# Mutating an antibody against a Streptomyces DUF2829 protein

A tryptophan, flanked by serine and valine, sits in a loop of the target, a DUF2829 domain-containing protein from Streptomyces.

Target sequence: MDYSDALRVIKAGGRVARRSWVEPGKYIFWTPAATVETPDGRCVERVGHALFFRPFKGENGQVEPWLPSFDAQAGEDWYDLGTEG

Starting antibody Fv: VH: EVQLVESGGGLVQPGGSLRLSCAASGFDIYYYFIHWVRQAPGKGLEWVAEFISEGNTEYYADSVKGRFTISADTSKNTAYLQMNSLRAEDTAVYYCARMNFPGDDYDDGGAEVYWGQGTLVTVSS VL: DIQMTQSPSSLSASVGDRVTITCRASQSIYDKLAWYQQKPGKAPKLLIYSASTLDSGVPSRFSGSRSGTDFTLTISSLQPEDFATYYCQQYFSSPLTFGQGTKVEIK

The predicted pose of the binder on its target:
Amino acid sequence: MDYSDALRVIKAGGRVARRSWVEPGKYIFWTPAATVETPDGRCVERVGHALFFRPFKGENGQVEPWLPSFDAQAGEDWYDLGTEG
Amino acid sequence: EVQLVESGGGLVQPGGSLRLSCAASGFDIYYYFIHWVRQAPGKGLEWVAEFISEGNTEYYADSVKGRFTISADTSKNTAYLQMNSLRAEDTAVYYCARMNFPGDDYDDGGAEVYWGQGTLVTVSS
Amino acid sequence: DIQMTQSPSSLSASVGDRVTITCRASQSIYDKLAWYQQKPGKAPKLLIYSASTLDSGVPSRFSGSRSGTDFTLTISSLQPEDFATYYCQQYFSSPLTFGQGTKVEIK
């Protein structure tokens, strides 16, 4: 599937990965919008966005912001992992 | 050492069935696409199918859709190609392969491409 | 499906010759192209991926290039061990189609 389909899958609560990712277990998923409190006490919306799970980074894996490259956006090697891990 | 070993090839009549096995070692097939690629005698390579157990994603070439089914048993670290309604044009050496090419998204290292030695399937009257 | 048109289907060359093999994709695949070498009775061996990156251990006489949807494998000075059949493969999207192959024979 292409990147637009990949985004549709994660916005629905799924997980997707790319064939080009050589190390296993990496995927992207969606974190929905949430209210956060600023240090000066304002309650604001953090908009929903994609997160990148890296299972072999750190002791128990890491989640970081998904910042898609041009290659990832143009790629058609995305595949669905489903909602269970 | 990563290794792939095909088995289950042989002689079969048109309309018959055969199941190929791809026994993997040195990696857990759960996380990787396993590909089947065939080569008819004196001909080129033809991609046939792929499967990954994580997410149960499968694809087939049009030439085999509806006749071939790819699957895996992760407890045996083995992939399978079930071939039904076999035709003379299915005569080929069948390879299983793992094909991982690096992207530019947080990847370390180079390509990881591994082939088995192939198993011959002959479909003949 | 993405069609890979490989040419020539065969060629004859002498040791030391410069050999050029081409593949054309039926649509854009960016740089998602691999080149393989196959000797009789053996599985294919990866030479090049990402259109121009040599796989580990591949001699530097092999090189790959891309111009749009046209891809070229070059052997700068043919060696006796290079007589084989060569295939391109696109890995942009499934099905991961191959070119029909190029047989390189001794003249």

All structures and shifts in binding described here came from computation, with nothing measured at the bench. Each trial mutated the incumbent, the best design up to that point. Antibody residues are marked VH or VL and numbered sequentially along each chain.

Trial 1. VH T57G and VL F92E made predicted binding weaker, so the starting design remained the incumbent. One mutation removed a small polar side chain and the other exchanged an aromatic ring for an acid. Neither design could be placed reliably on the target, leaving no contacts to explain the result.

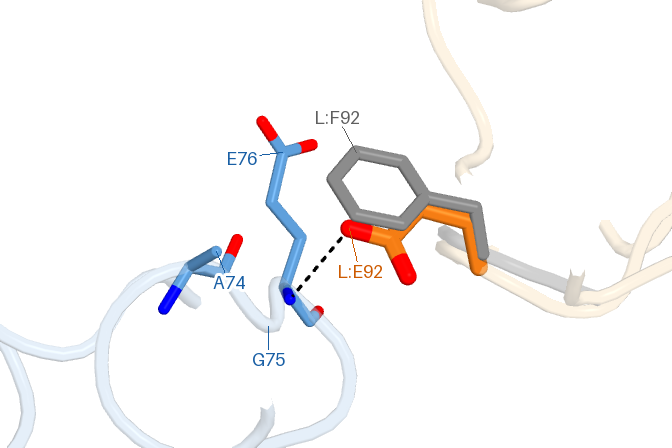
VL F92E near target A74, G75 and E76, with the old side chain gray, the new one orange and target residues blue. Only one of the repeated predictions is pictured each time, with dashes for its possible hydrogen bonds; the text follows the consensus of the predictions, so the two can differ.

Trial 2. With VH E54F and VH Y106R, computed binding went up, and both were kept. The antibody now had a credible position, with VH F54 against target G25, Y79 and L81, and VH R106 in a salt bridge with target E64. A ring suits that largely hydrophobic patch and an arginine complements the acid, so either may have helped.

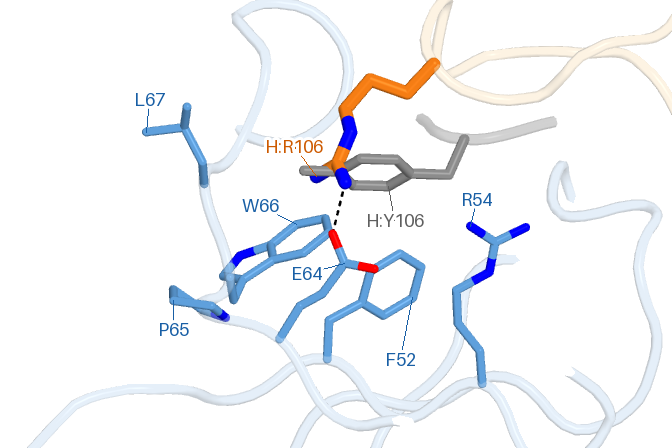
VH Y106R among target F52, R54, E64 and W66.

Trial 3. VH Y59E and VL S94Q strengthened predicted binding and joined the incumbent. VL Q94 preserved the serine's hydrogen bond to target R19 and added packing against it. VH residue 59 still only grazed that arginine and no longer reached target Y79. Meanwhile, VH E50 settled against target R19 and VH N100 gained a hydrogen bond to the backbone of target W21, suggesting a closer fit around this loop.

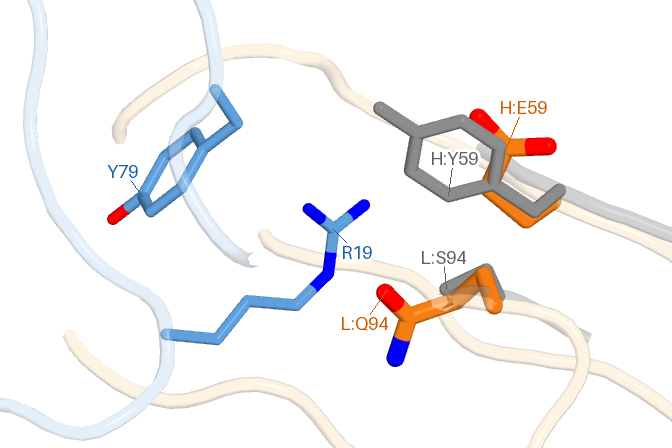
VL S94Q and VH Y59E beside target R19 and Y79.

Trial 4. VH M99F and VH F101V raised computed binding and were carried forward. VH F101 had only brushed target S20, whereas the valine made a backbone-to-backbone hydrogen bond with it, perhaps because a smaller, branched side chain let the main chain approach. VH F99 made slight contact with target R19. Elsewhere, VH P102 met target V22, while VH D104 lost both a hydrogen bond to target S69 and a potentially repulsive approach to target D71.

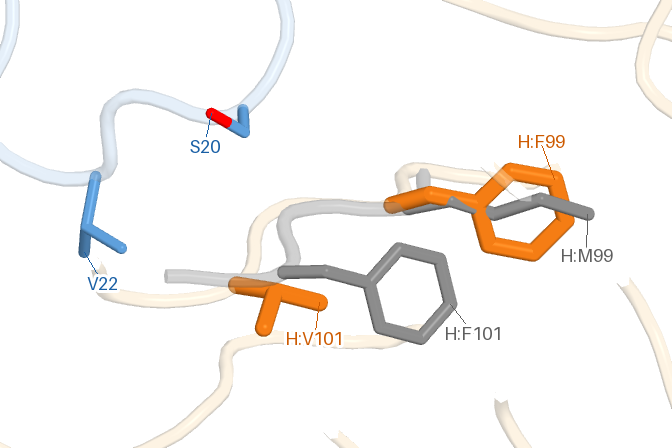
VH F101V and VH M99F with target S20 and V22.

Trial 5. After VH N100Y and VH D104T, predicted binding was much weaker, and the pair was dropped. VH N100 had hydrogen-bonded to the backbone of target R19 and W21. The tyrosine lay against those residues without the bonds, and VH V101 lost its bond to target S20. VH residue 104 shifted from target S69 to D71. Packing was probably a poor substitute for the backbone bonds.

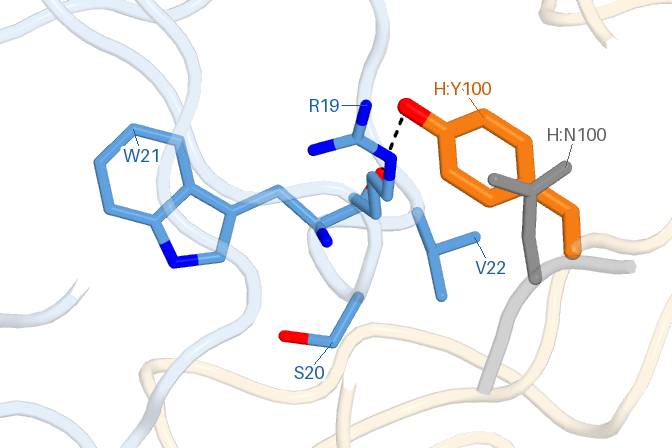
VH N100Y alongside target R19, S20, W21 and V22.

Trial 6. VH I52L and VH G110Y sent computed binding sharply down, and the incumbent stood. Their own contacts explain little: VH residue 52 still rested on target Y79, and VH residue 110 still skimmed target V22. The damage may have been indirect, since VH Y32 and N100 lost hydrogen bonds to the backbone of target V22 and R19, respectively.

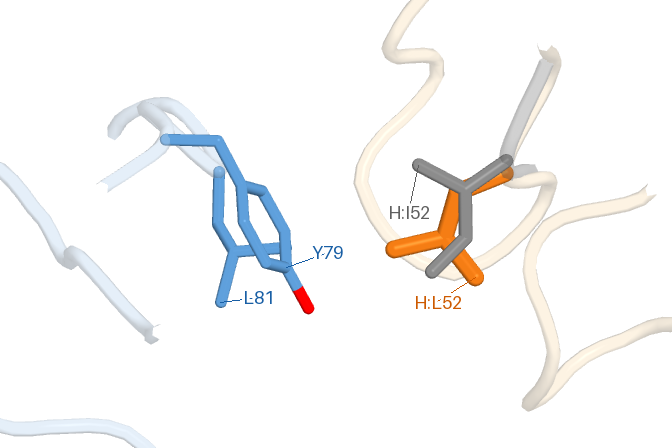
VH I52L next to target Y79 and L81.

Trial 7. VH G110T and VL D31N gave stronger predicted binding and a new incumbent. VL D31 had been close to another acid, target D71, whereas the neutral asparagine made no lasting contact. Relief of repulsion is plausible, although VH D104 now approached the same acid. VH T110 touched target V22 as lightly as the glycine had, leaving its contribution unclear.

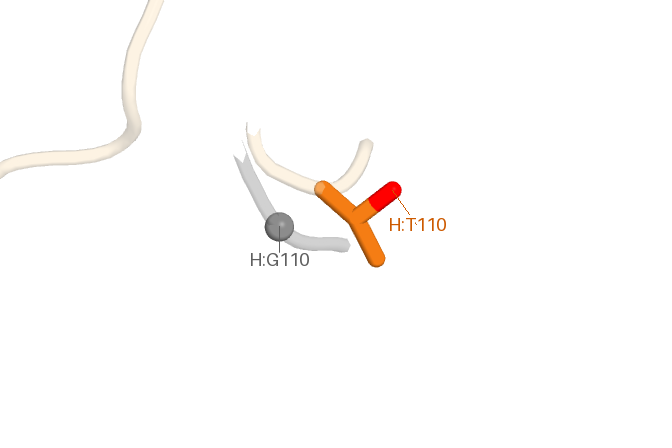
VH G110T, with no target residue near enough to draw.

Trial 8. With VH Y30H and VH R98Y, computed binding fell steeply, and neither was retained. VH residue 30 had no stable contact before or after, and VH residue 98 lost only a glancing one with target V22. However, VH N100 lost its hydrogen bonds to the backbone of target R19 and W21, suggesting that one or both original residues supported the binding loops from behind.

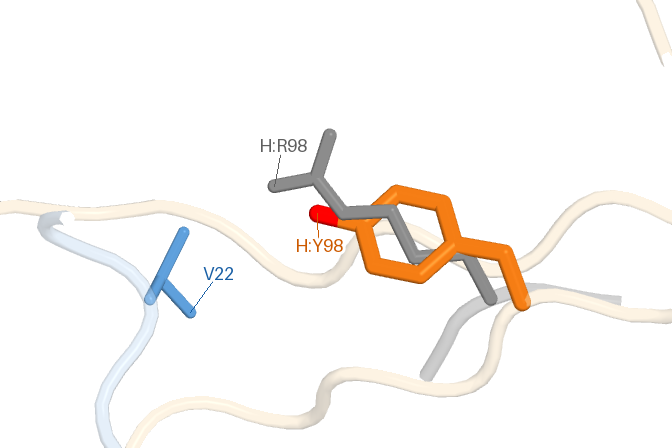
VH R98Y and target V22.

Trial 9. VH E59Y, a reversion, and VH R106L left predicted binding far weaker and were discarded. The leucine packed against target F52 but gave up the arginine's salt bridge to target E64 and its main-chain hydrogen bond to target K26. VH Y59 found no steady partner. The arginine's polar contacts seem to have been worth its proximity to positively charged target R54, though the reversion may also have cost something.

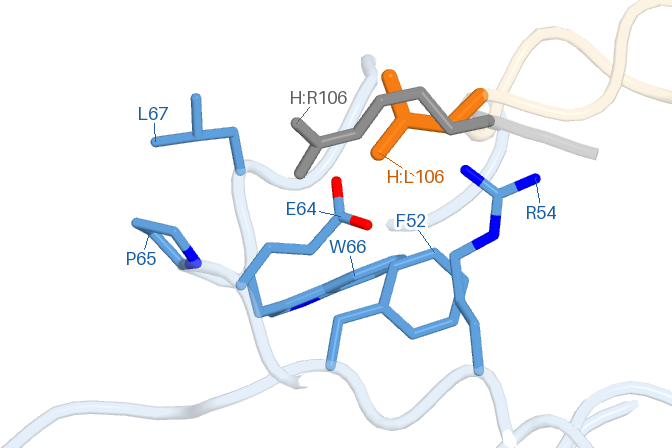
VH R106L among target F52, R54, E64 and W66.

Trial 10. VH Y31A and VH F33L lowered computed binding greatly, leaving the incumbent in place. VH Y31 had covered target P24, G25 and F56, but alanine reached only the proline. VH L33 kept the phenylalanine's partners, target R19 and Y79. Reduced coverage, together with lost hydrogen bonds to the backbone of target R19 and V22, probably outweighed a new salt bridge between VH E59 and target R19.

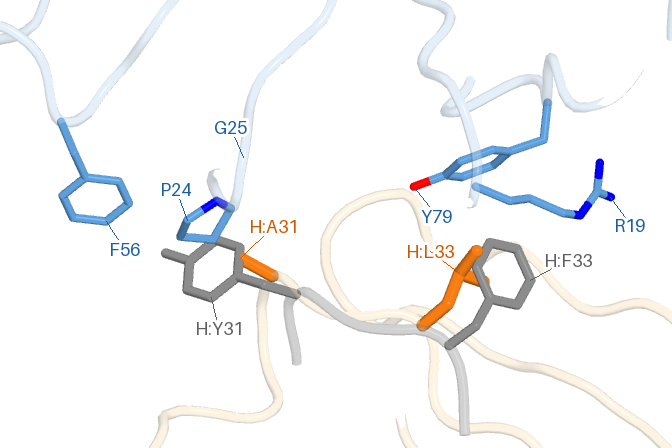
VH Y31A and VH F33L with target R19, P24, G25, F56 and Y79.

Trial 11. Predicted binding was much weaker with VH F33E and VH N100L, which were rejected. This variant could not be positioned with confidence, so its contacts are unknown. It lacked the ring that had rested on target R19 and Y79 and the amide that had bonded to the target backbone. Either loss could have unsettled the interface.

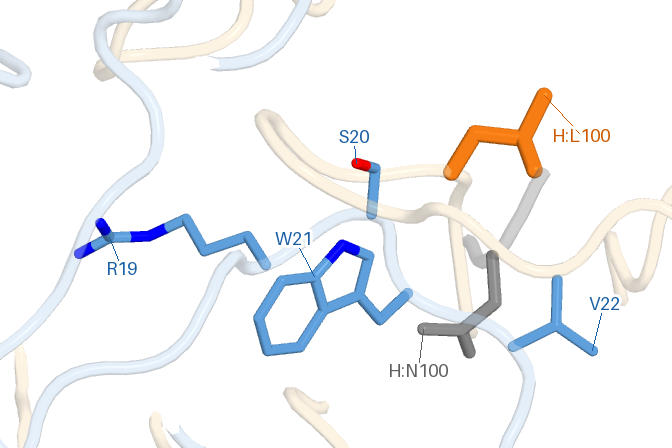
VH N100L, laid onto the earlier design's pose, beside target R19, S20, W21 and V22.

Trial 12. VH D105W and VL S93N brought a large drop in computed binding and were set aside. VH D105 had formed a salt bridge with target R18 and hydrogen bonds with target W21 and S69, while the bulky tryptophan held no consistent contact. VL N93 gained a hydrogen bond to target E76, apparently too little to replace that polar network.

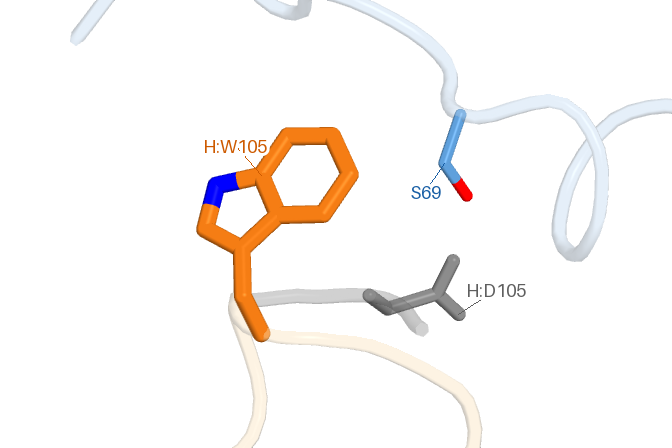
VH D105W near target S69, with the old binder laid onto the new pose.

Trial 13. VH F99L and VH T110N weakened predicted binding markedly, so the incumbent stayed. Local changes hardly account for this: VH residue 99 lost a faint contact with target R19, and VH residue 110 still brushed target V22. The backbones of VH R106 and D108 lost hydrogen bonds to target K26 and E23, respectively, hinting that the long CDR-H3 loop had shifted.

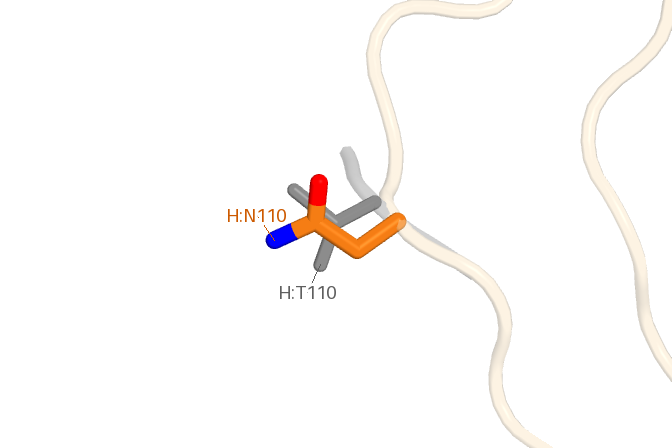
VH T110N, with no target residue within drawing range.

Trial 14. Computed binding went down with VH N100D and VH R106D, and both were dropped. VH D100 still lay against target V22 but lost the bonds to the backbone of target R19 and W21, possibly because a charged aspartate side chain cannot donate hydrogen bonds as asparagine does. VH D106 faced target E64 with a like charge where there had been a salt bridge.

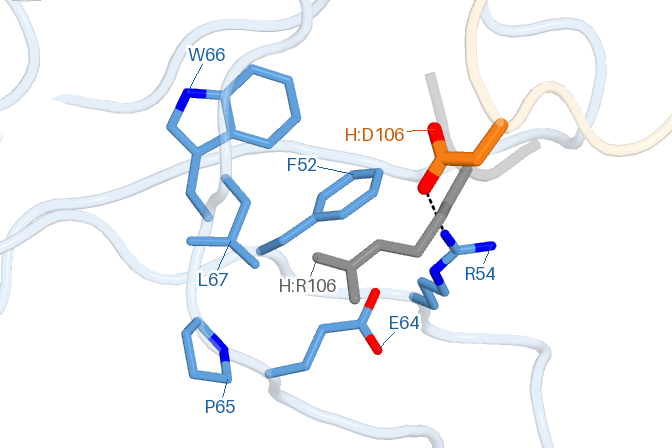
VH R106D among target F52, R54, E64 and W66.

Trial 15. VH G55Y and VH G103L made predicted binding far weaker and were not kept. Both turned marginal contacts into packing, the tyrosine on target Y79 and L81 and the leucine on target R18 and W21. Yet VH Y31 left target G25, VH I52 left target Y79, and VH Y32 lost its bond to target V22. Added bulk or lost glycine flexibility may have displaced these residues.

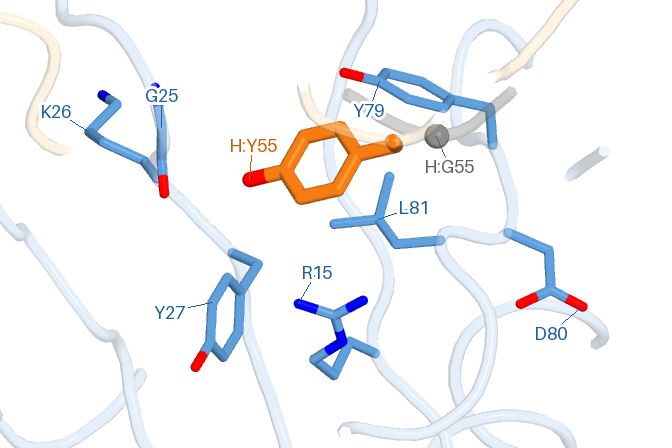
VH G55Y near target Y27, Y79, D80 and L81.

Trial 16. With VH D105F and VH G109N, computed binding dropped heavily, and the incumbent held. The phenylalanine merely leaned on target S69, without the aspartate's salt bridge or hydrogen bonds, and VH N109 lost the glycine's slight contact with target V22. As in trial 12, an aromatic ring seemed ill suited to this polar spot, though neither trial changed it alone.

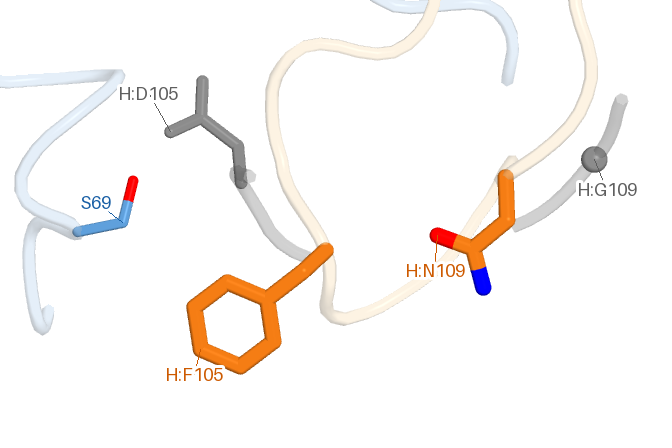
VH D105F and VH G109N with target S69, the old binder laid onto the new pose.

Trial 17. VH G55N and VH D108Y produced weaker predicted binding and were discarded. VH N55 gained packing on target Y79 and L81 and a hydrogen bond to the backbone of target D80. VH Y108 kept its main-chain bond to target E23 and rested against target E23 and R54, but the salt bridges to target R54 and K57 disappeared. Those charge pairs may have mattered more than the added contacts.

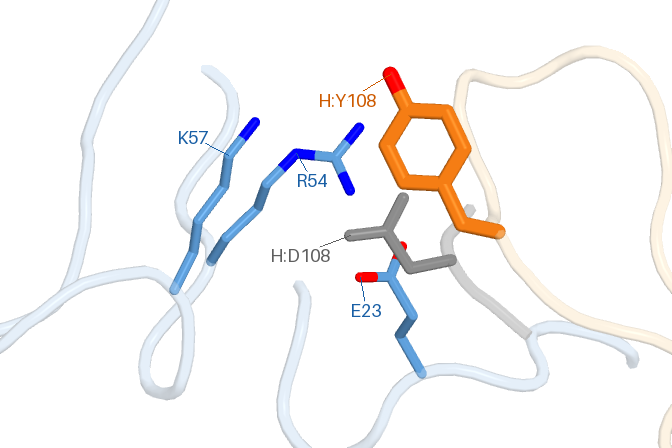
VH D108Y beside target E23, R54 and K57.

Trial 18. VH Y32G and VH V101Q cut computed binding sharply, and neither was adopted. Glycine lost the tyrosine's packing on target P24 and its hydrogen bond to the backbone of target V22. VH Q101 only grazed target S20, without the valine's backbone bond. VH N100 also lost its bond to target R19, so the hold on the whole loop appeared to loosen.

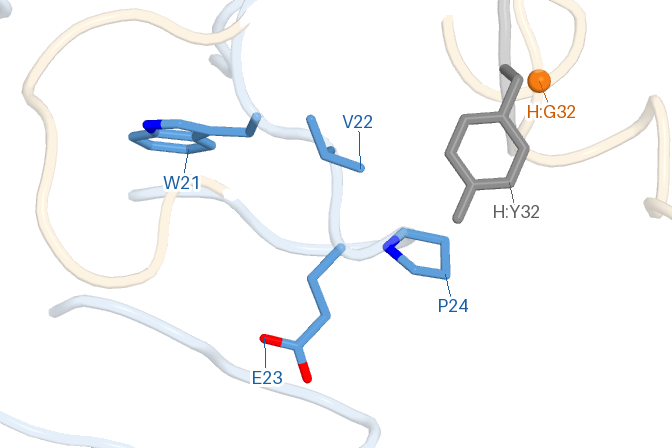
VH Y32G alongside target W21, V22, E23 and P24.

The best design overall was the incumbent from trial 7, carrying VH E54F, Y59E, M99F, F101V, Y106R and G110T with VL D31N and S94Q. Its predicted binding was far stronger than the starting design's, and its interface was modelled with moderate confidence.

Final sequence: VH: EVQLVESGGGLVQPGGSLRLSCAASGFDIYYYFIHWVRQAPGKGLEWVAEFISFGNTEEYADSVKGRFTISADTSKNTAYLQMNSLRAEDTAVYYCARFNVPGDDRDDGTAEVYWGQGTLVTVSS VL: DIQMTQSPSSLSASVGDRVTITCRASQSIYNKLAWYQQKPGKAPKLLIYSASTLDSGVPSRFSGSRSGTDFTLTISSLQPEDFATYYCQQYFSQPLTFGQGTKVEIK

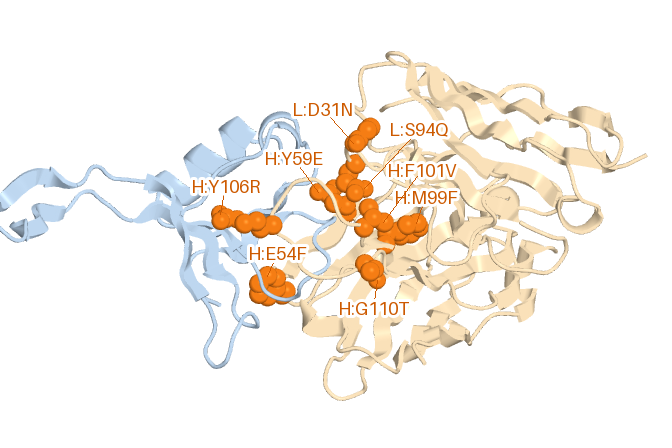
The final complex, with the target pale blue, the binder pale orange and side chains that differ from the start as orange spheres.

Because mutations came in pairs, the preferences of single positions remain inferences. Above all, the predictions favored holding the backbone of the target loop around W21, through an amide at VH N100, a tyrosine at VH Y32 and the main chain of VH V101. Around that loop they favored complementary charges: VH D105 for target R18, VH E50 for target R19, VH R106 for target E64, VH D107 for target K26, VH D108 for target R54 and K57, and VL K32 for target D71. Aromatic rings supplied much of the packing, with VH Y31 over target P24 and F56, VH F33 on target R19 and Y79, and VH F54 on target G25 and L81.

The predictions disfavored exchanging the polar VH residues 100, 105, 106 and 108 for hydrophobic or aromatic ones, placing an acid at VH 106 or VL 31, removing the rings at VH 31 and 32, and enlarging the glycines at VH 55, 103 and 109. They also favored retaining VH R98, F99 and T110, which scarcely met the target but may have shaped the loop that did.